# Side chains at the interface of a minibinder and an exported bacterial protein

The surface this binder covers has two parts: a stretch of loops presenting histidine, proline and phenylalanine, and a patch of strands where small residues sit beside leucine, lysine and methionine. It belongs to a periplasmic or exported protein from Gammaproteobacteria, and the sequence may be just one domain. The binder is a helical miniprotein of 69 residues.

Target sequence: MSRLPLFLTLGLLTSGTAFAASPEAAFLAEHGLAGKSVEQIVDTIDQTPQSRPLPYSASITSTELKLASDGQMYTLPLGEKFYLSFAPYQQQTHPCFNHSLSGCQGEMPDTTFNVKVTDKKGDVLIQRPIKSYQNGFIGVWLPRNIEGTIEVSYNGKTASHAIATKDDSQTCLTELQLQ

Starting binder: QRYRFDERRIRDMYRRNPEFRRFMERNFRPYRRRDLDFFLRFLRTNPIARRSYENQFREFFIFHGLPPQ

Predicted structure:
Amino acid sequence: MSRLPLFLTLGLLTSGTAFAASPEAAFLAEHGLAGKSVEQIVDTIDQTPQSRPLPYSASITSTELKLASDGQMYTLPLGEKFYLSFAPYQQQTHPCFNHSLSGCQGEMPDTTFNVKVTDKKGDVLIQRPIKSYQNGFIGVWLPRNIEGTIEVSYNGKTASHAIATKDDSQTCLTELQLQ
Amino acid sequence: QRYRFDERRIRDMYRRNPEFRRFMERNFRPYRRRDLDFFLRFLRTNPIARRSYENQFREFFIFHGLPPQ
């Protein structure tokens, strides 16, 4: 009969149980995201000037933020607003439906565009200059369940595209070729 | 070190997995009447798109509990 395994097993089994933060809370803390709302987390990740891809995965659908690292996955439901991320381009782009905060890269980082978003009733929701992030994208929070148009301009060139903020709508709009 | 996606796996996933097929077909939509062969050739000749889809395939697998390779 071995007696060594019993002592070690008992010690491990009866050790105090200081509860570690949940794996989600530990992930958020590790990346400077603790204490933020889901909207603040999305903004922080998308706007970070760190080169893509990030060392973790973050993707946003119409209704959820999905995060993953080290074989663990976390899903955070979004609130009242829809996140539309778009990347104007001149030469090359990529097809995209759900925006990857961690991996999508557009052609025109750190570039100021005039952005206008209008709903189908004719209400102007956004009309201002916005600088694209280091990843070449701009993200905006819009009311849910609308249809409308986005227009962008840069150096006398323009692009426009239909948008929608429904549960089956794309969060990633890369079909904005400036012409 | 760059990572290339495994084309055989991508074709297998497209054939066998309805969620992966929806994922891909949403991304084909701008190319109308395009198939997976055309899309994969597009990725070979478009570095921005290739780099993006190397990441998007990995993320699809991760978020669906599959090996990321």

All structures and outcomes here come from computation, so every effect on binding is a prediction rather than a measurement.

At the start, the binder's helices 2 and 3 lie against target P95, with helix 2 also reaching F97, Q170 and E175. Helix 4 runs from target Q92 and H94, past S100 to G103, and onto the strands. Substitutions always refer to the binder. Each candidate is built on the current lead, meaning the best design so far, and compared with it.

## 1. R29Q and E59T

Binder R29, in helix 2, hydrogen bonds to target Q170. Binder E59, in helix 4, packs against target S57 and hydrogen bonds to S100 and S102. In the prediction, the paired change seems to hurt badly, so the starting design stays.

Q29 finds no stable partner, and T59 keeps only the contact with target S57. The binder shifts, gaining bonds to target Q92 and Q105 but losing its bond to the F97 backbone and part of its strand packing. Threonine is probably too short to reach the loop serines, though either substitution could be responsible.

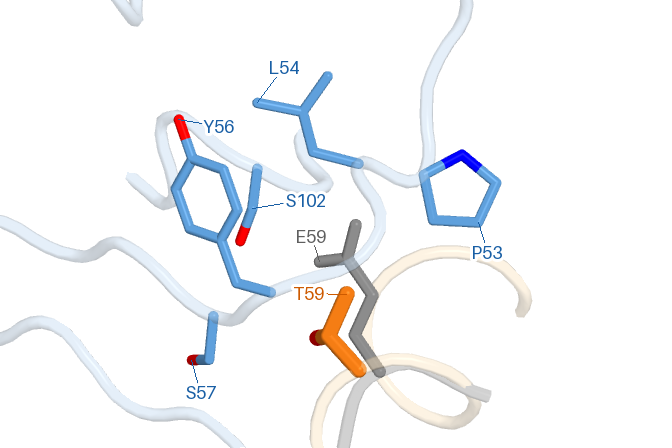
E59T near target P53, L54, Y56, S57 and S102, with the old binder laid onto the new pose; the old side chain is gray, the new one orange and the target's residues blue. Throughout, dashed lines are the polar contacts of just the one model drawn; the description keeps to bonds found in a majority of the models.

## 2. I48E

Binder I48, in helix 4, packs against target Q92. I48E versus the current lead: predicted to be weaker, and not kept.

E48 only grazes target Q92 and H94. Binder A49 loses its packing on H94, S52 loses its hydrogen bond there, and P30 leaves target E175, although binder Q56 gains a bond to the P95 backbone. A carboxylate prefers water, so it likely sits less snugly against this loop than isoleucine does.

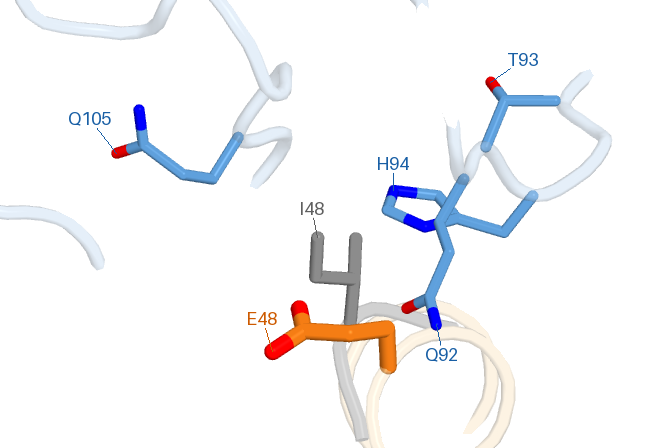
I48E beside target Q92, T93, H94 and Q105.

## 3. F63V

Binder F63, in helix 4, spreads over the strand patch, touching target S57, S59, K66, L67, A68 and M73. The computed verdict on F63V is a loss, and phenylalanine stays.

V63 reaches only target A68, and the binder shifts, rearranging its loop contacts. Valine is hydrophobic but probably too small to cover the patch. Its branching near the backbone also makes it a poorer fit for a helix.

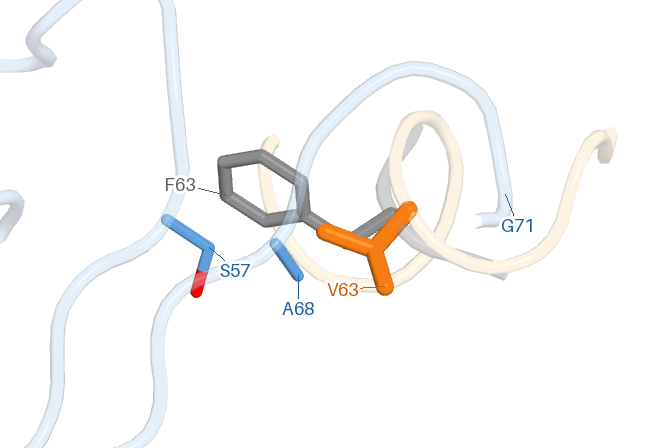
F63V near target S57, A68 and G71, with the old binder laid onto the new pose.

## 4. F63M

The same ring on the strand patch now becomes a long, flexible methionine. F63M on this target is a probable impairment in the model, so the lead is unchanged.

M63 touches target S57 and A68 and misses the rest of the patch. New contacts with target Q92 and Q105 apparently do not compensate. As with valine, being nonpolar seems insufficient without the broad, flat face of a ring.

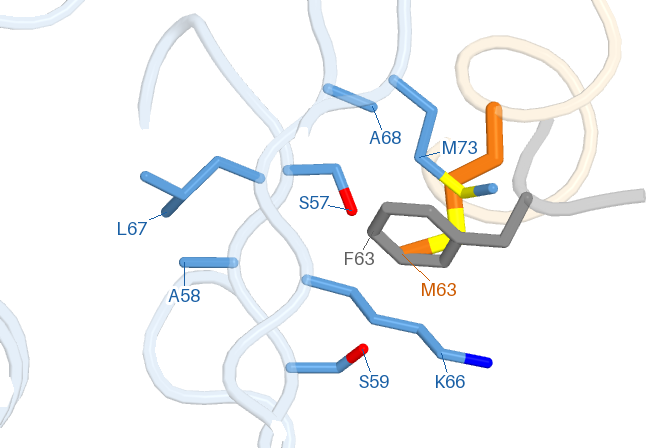
F63M against target S57, A58, S59, K66, L67, A68 and M73.

## 5. F63Y

Tyrosine keeps the ring that lies across the target's strands and adds a hydroxyl at its tip. The F63Y change is predicted to hurt severely and is dropped.

The model cannot place this candidate with confidence, so there are no contacts to explain the result. The hydroxyl may lack room or a hydrogen bonding partner. Together with the smaller replacements, this suggests a patch that is particular about both shape and polarity.

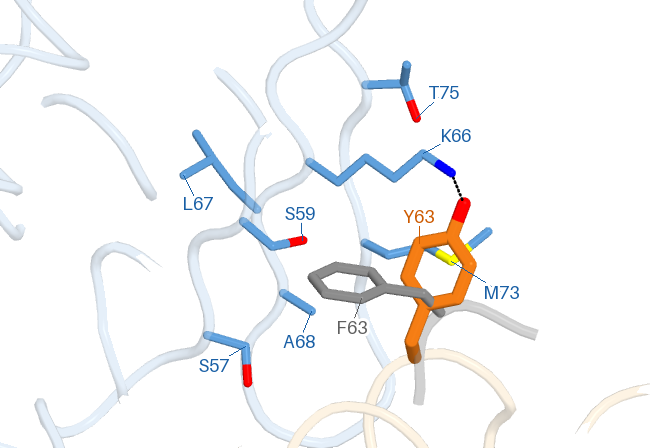
F63Y with target S57, S59, K66, L67, A68, M73 and T75.

## 6. R26Y and R29I

Both arginines sit in binder helix 2, where R26 packs against target F97 and R29 hydrogen bonds to target Q170. Against the current lead, this pair is predicted to be much weaker, and neither substitution is kept.

Again, no reliable binding mode emerges. Isoleucine cannot make the side chain bond to Q170, and tyrosine may not lie against F97 the way a flexible arginine does. These are guesses, and the two effects cannot be separated.

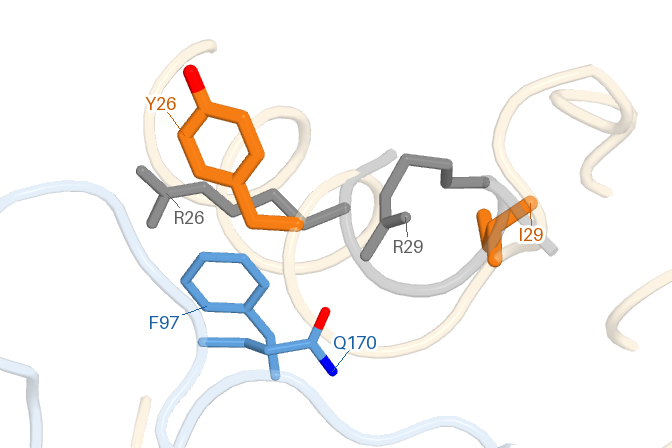
R26Y and R29I near target F97 and Q170, with the variant laid onto the earlier design's pose.

## 7. A49N

Binder A49, in helix 4, rests its methyl group against target H94. The computed verdict on A49N is a gain, and it becomes the current lead.

N49 itself only brushes target Q92, T93 and H94. Elsewhere, binder N27 and F28 now pack on target P95, and binder S52 bonds to the Q105 backbone. Hydrogen bonds from binder R29, S52 and Y53 to target Q170, H94 and the P95 backbone, respectively, disappear. The benefit may come from the way the helices settle around the loop, but this mixed exchange does not clearly explain it.

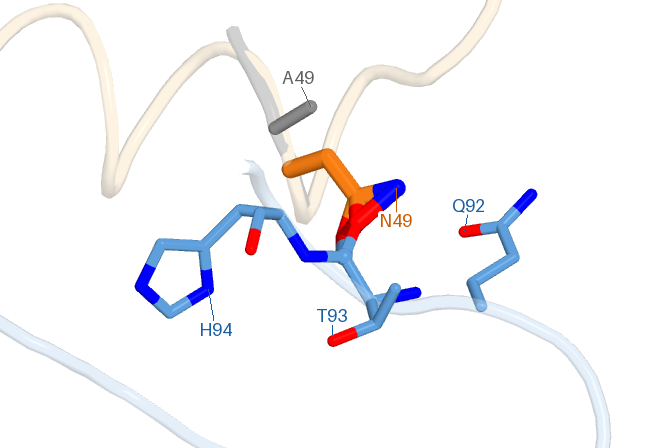
A49N beside target Q92, T93 and H94.

## 8. N49A and S52N

This candidate returns the lightly touching N49 to alanine and replaces binder S52, which packs on target H94 and bonds to the Q105 backbone. The pair is a probable improvement in the model, and a large one, so it takes over as the current lead.

N52 packs on target H94 and hydrogen bonds to both H94 and the Q105 backbone. Binder A49 packs on H94 again, I48 packs on target Q92 and T93, and Y53 recovers its bond to the P95 backbone.

Because position 49 is back to alanine, this design differs from the start only by S52N. It is also predicted to be far better than the start, which isolates that substitution. The longer amide can both donate and accept hydrogen bonds, and it probably bridges partners that serine holds one at a time in the earlier leads.

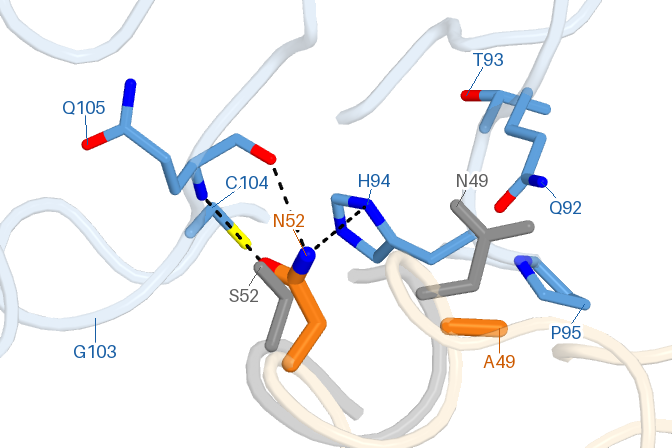
S52N and N49A among target Q92, T93, H94, P95, G103, C104 and Q105.

## 9. P30L and N52P

Binder P30, in helix 2, packs against target E175, while N52 links target H94 and Q105. The change seems to do heavy damage to predicted binding, and the lead stands.

L30 has no lasting target contact. P52 still touches H94 but makes neither hydrogen bond, and binder N27, Y31 and F42 all come away from target P95. Proline has no polar side chain and tends to distort a helix, which makes it a plausible cause, although P30L may contribute.

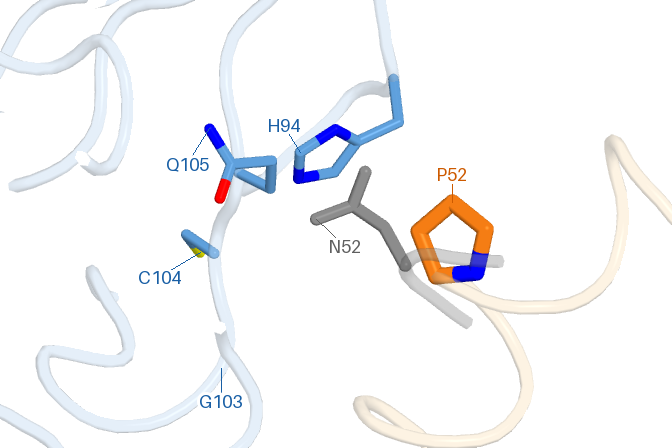
N52P beside target H94, G103, C104 and Q105.

## 10. N27M

Binder N27, in helix 2, packs on target P95 and C96 and hydrogen bonds to the F97 backbone. N27M versus the current lead: far weaker by prediction, so asparagine stays.

M27 keeps only the C96 contact. Binder F28 leaves target P95, and I48 loses its backbone bond to Q92 and its packing on T93. Exposed backbone needs a polar partner, which methionine cannot readily supply, and losing that bond may loosen the fit along the loop.

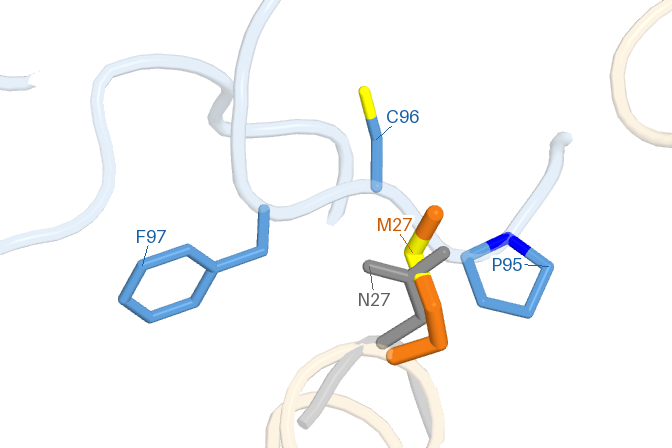
N27M beside target P95, C96 and F97.

## 11. F42Y

Binder F42, in helix 3, packs against target P95. The computed verdict on F42Y is neutral, and the lead keeps F42.

Y42 makes the same contact. Both rings can lie against a proline, and here the hydroxyl presumably has room. The same chemical change is very costly at binder position 63, so how conservative a substitution is depends on its surroundings.

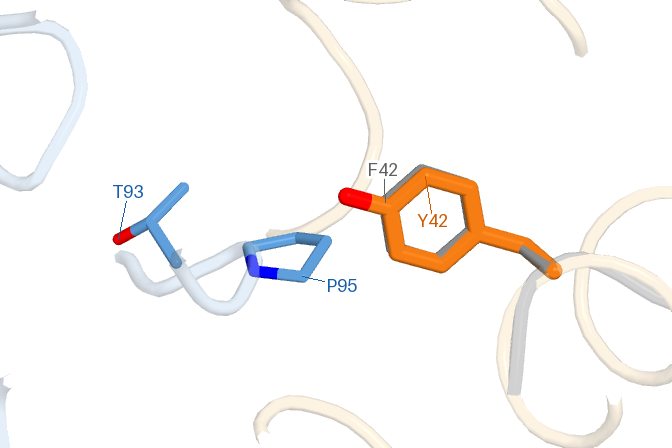
F42Y near target T93 and P95.

## 12. N27Q and N52S

Binder N27 holds target P95, C96 and the F97 backbone, and binder N52 bonds to H94 and Q105. On this target the pair is a probable impairment, predicted to be large, and it is not carried forward.

Q27 retains the F97 backbone bond but loses the packing. S52 keeps its hold on H94 but not on Q105, and binder F28 and I48 also lose contacts. Undoing S52N could account for much of the drop, so this says little about glutamine at position 27 alone.

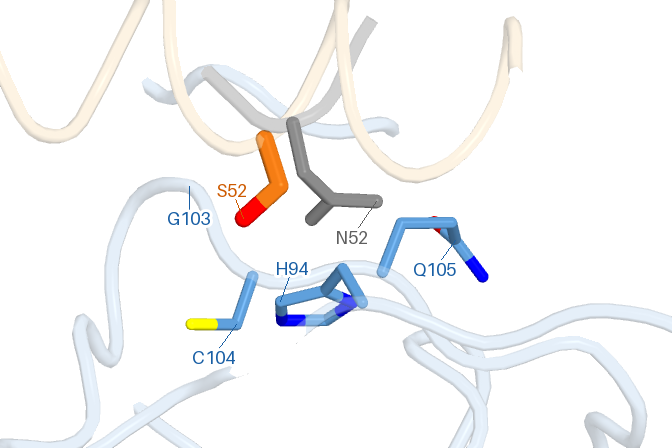
N52S beside target H94, G103, C104 and Q105.

## 13. F63E

Binder F63, still covering the strand patch from target S57 to M73, is exchanged for an acidic side chain. In the prediction, F63E seems to hurt badly, and the lead is retained.

E63 hydrogen bonds to target S57 and touches A68, while binder E59 loses its own bond to S57. The new glutamate thus appears to displace an existing bond while giving up most of the ring's packing. Nearby target K66 offers it no salt bridge in the model.

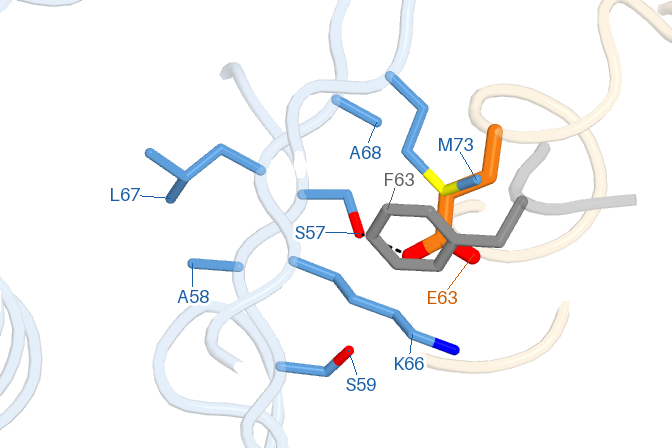
F63E against target S57, A58, S59, K66, L67, A68 and M73.

## 14. F28W

Binder F28, in helix 2, is one of the rings packed around target P95. Compared with the current lead, F28W is expected to bind more weakly, so it is set aside.

W28 has no consistent contact with the target, and its neighbor N27 loses its packing on P95 and C96. The larger indole probably does not fit the space and disturbs how helix 2 meets the loop.

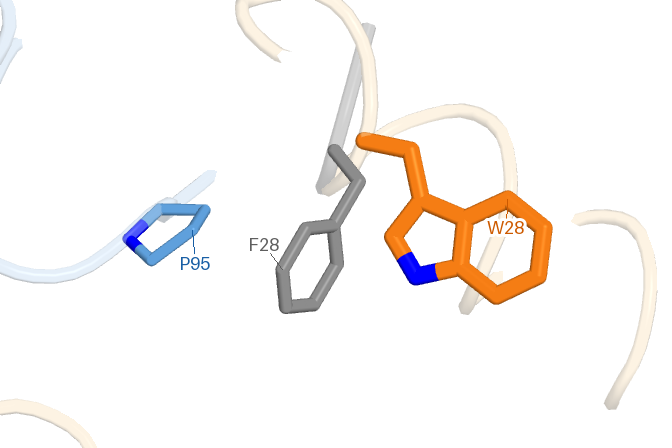
F28W near target P95.

## 15. D12E

Binder D12, in helix 1, makes no steady contact with the target. The computed verdict on D12E is neutral, and D12 stays.

E12 is likewise out of contact. Keeping the charge and adding a methylene away from the interface would be expected to matter little.

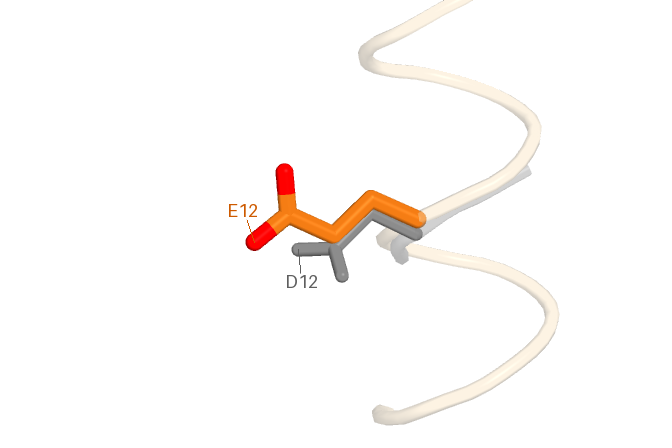
D12E, with no target residue close enough to be drawn.

## What this target wants from a binder

The best design overall is candidate 8, which is the starting sequence with S52N alone. Its modelled interface is confident, and its predicted binding is far better than the start's.

Final binder: QRYRFDERRIRDMYRRNPEFRRFMERNFRPYRRRDLDFFLRFLRTNPIARRNYENQFREFFIFHGLPPQ

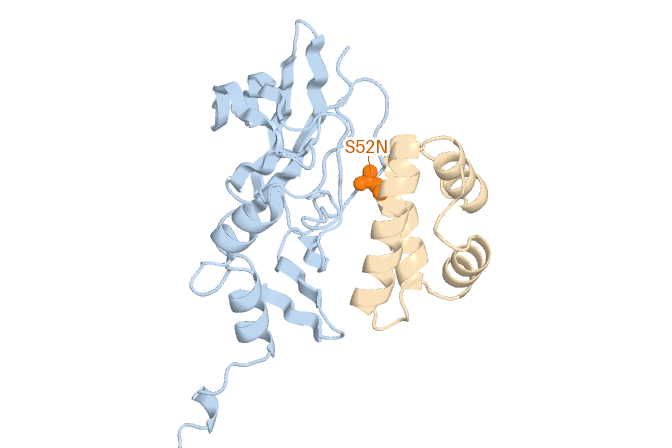
The final complex, with the target pale blue, the binder pale orange and the side chain that differs from the start as orange spheres.

At the loops, the predictions favor compact amides that reach the target's backbone: binder N52 between H94 and Q105, and binder N27 at F97. Around target P95 they favor the binder's cluster of aromatic rings, F28, Y31, F42 and Y53, with tyrosine tolerated at 42. Isoleucine is preferred to glutamate at binder position 48. Alanine at 49 works alongside N52, while asparagine there is tested, and predicted to help, only alongside S52.

On the strands, the predictions favor phenylalanine at binder position 63 over every replacement tried, whether smaller, more flexible, hydroxylated or charged. Binder E59, which bonds to target S57, S100 and S102, also looks worth keeping, as do R26, R29 and P30, although these are only ever changed in pairs.

The predictions argue against methionine at binder position 27, extra bulk at 28 and, with less certainty, proline at 52. Overall, they favor side chains sized to their sites, with polar groups facing the exposed loop backbone and a plain aromatic ring covering the strands.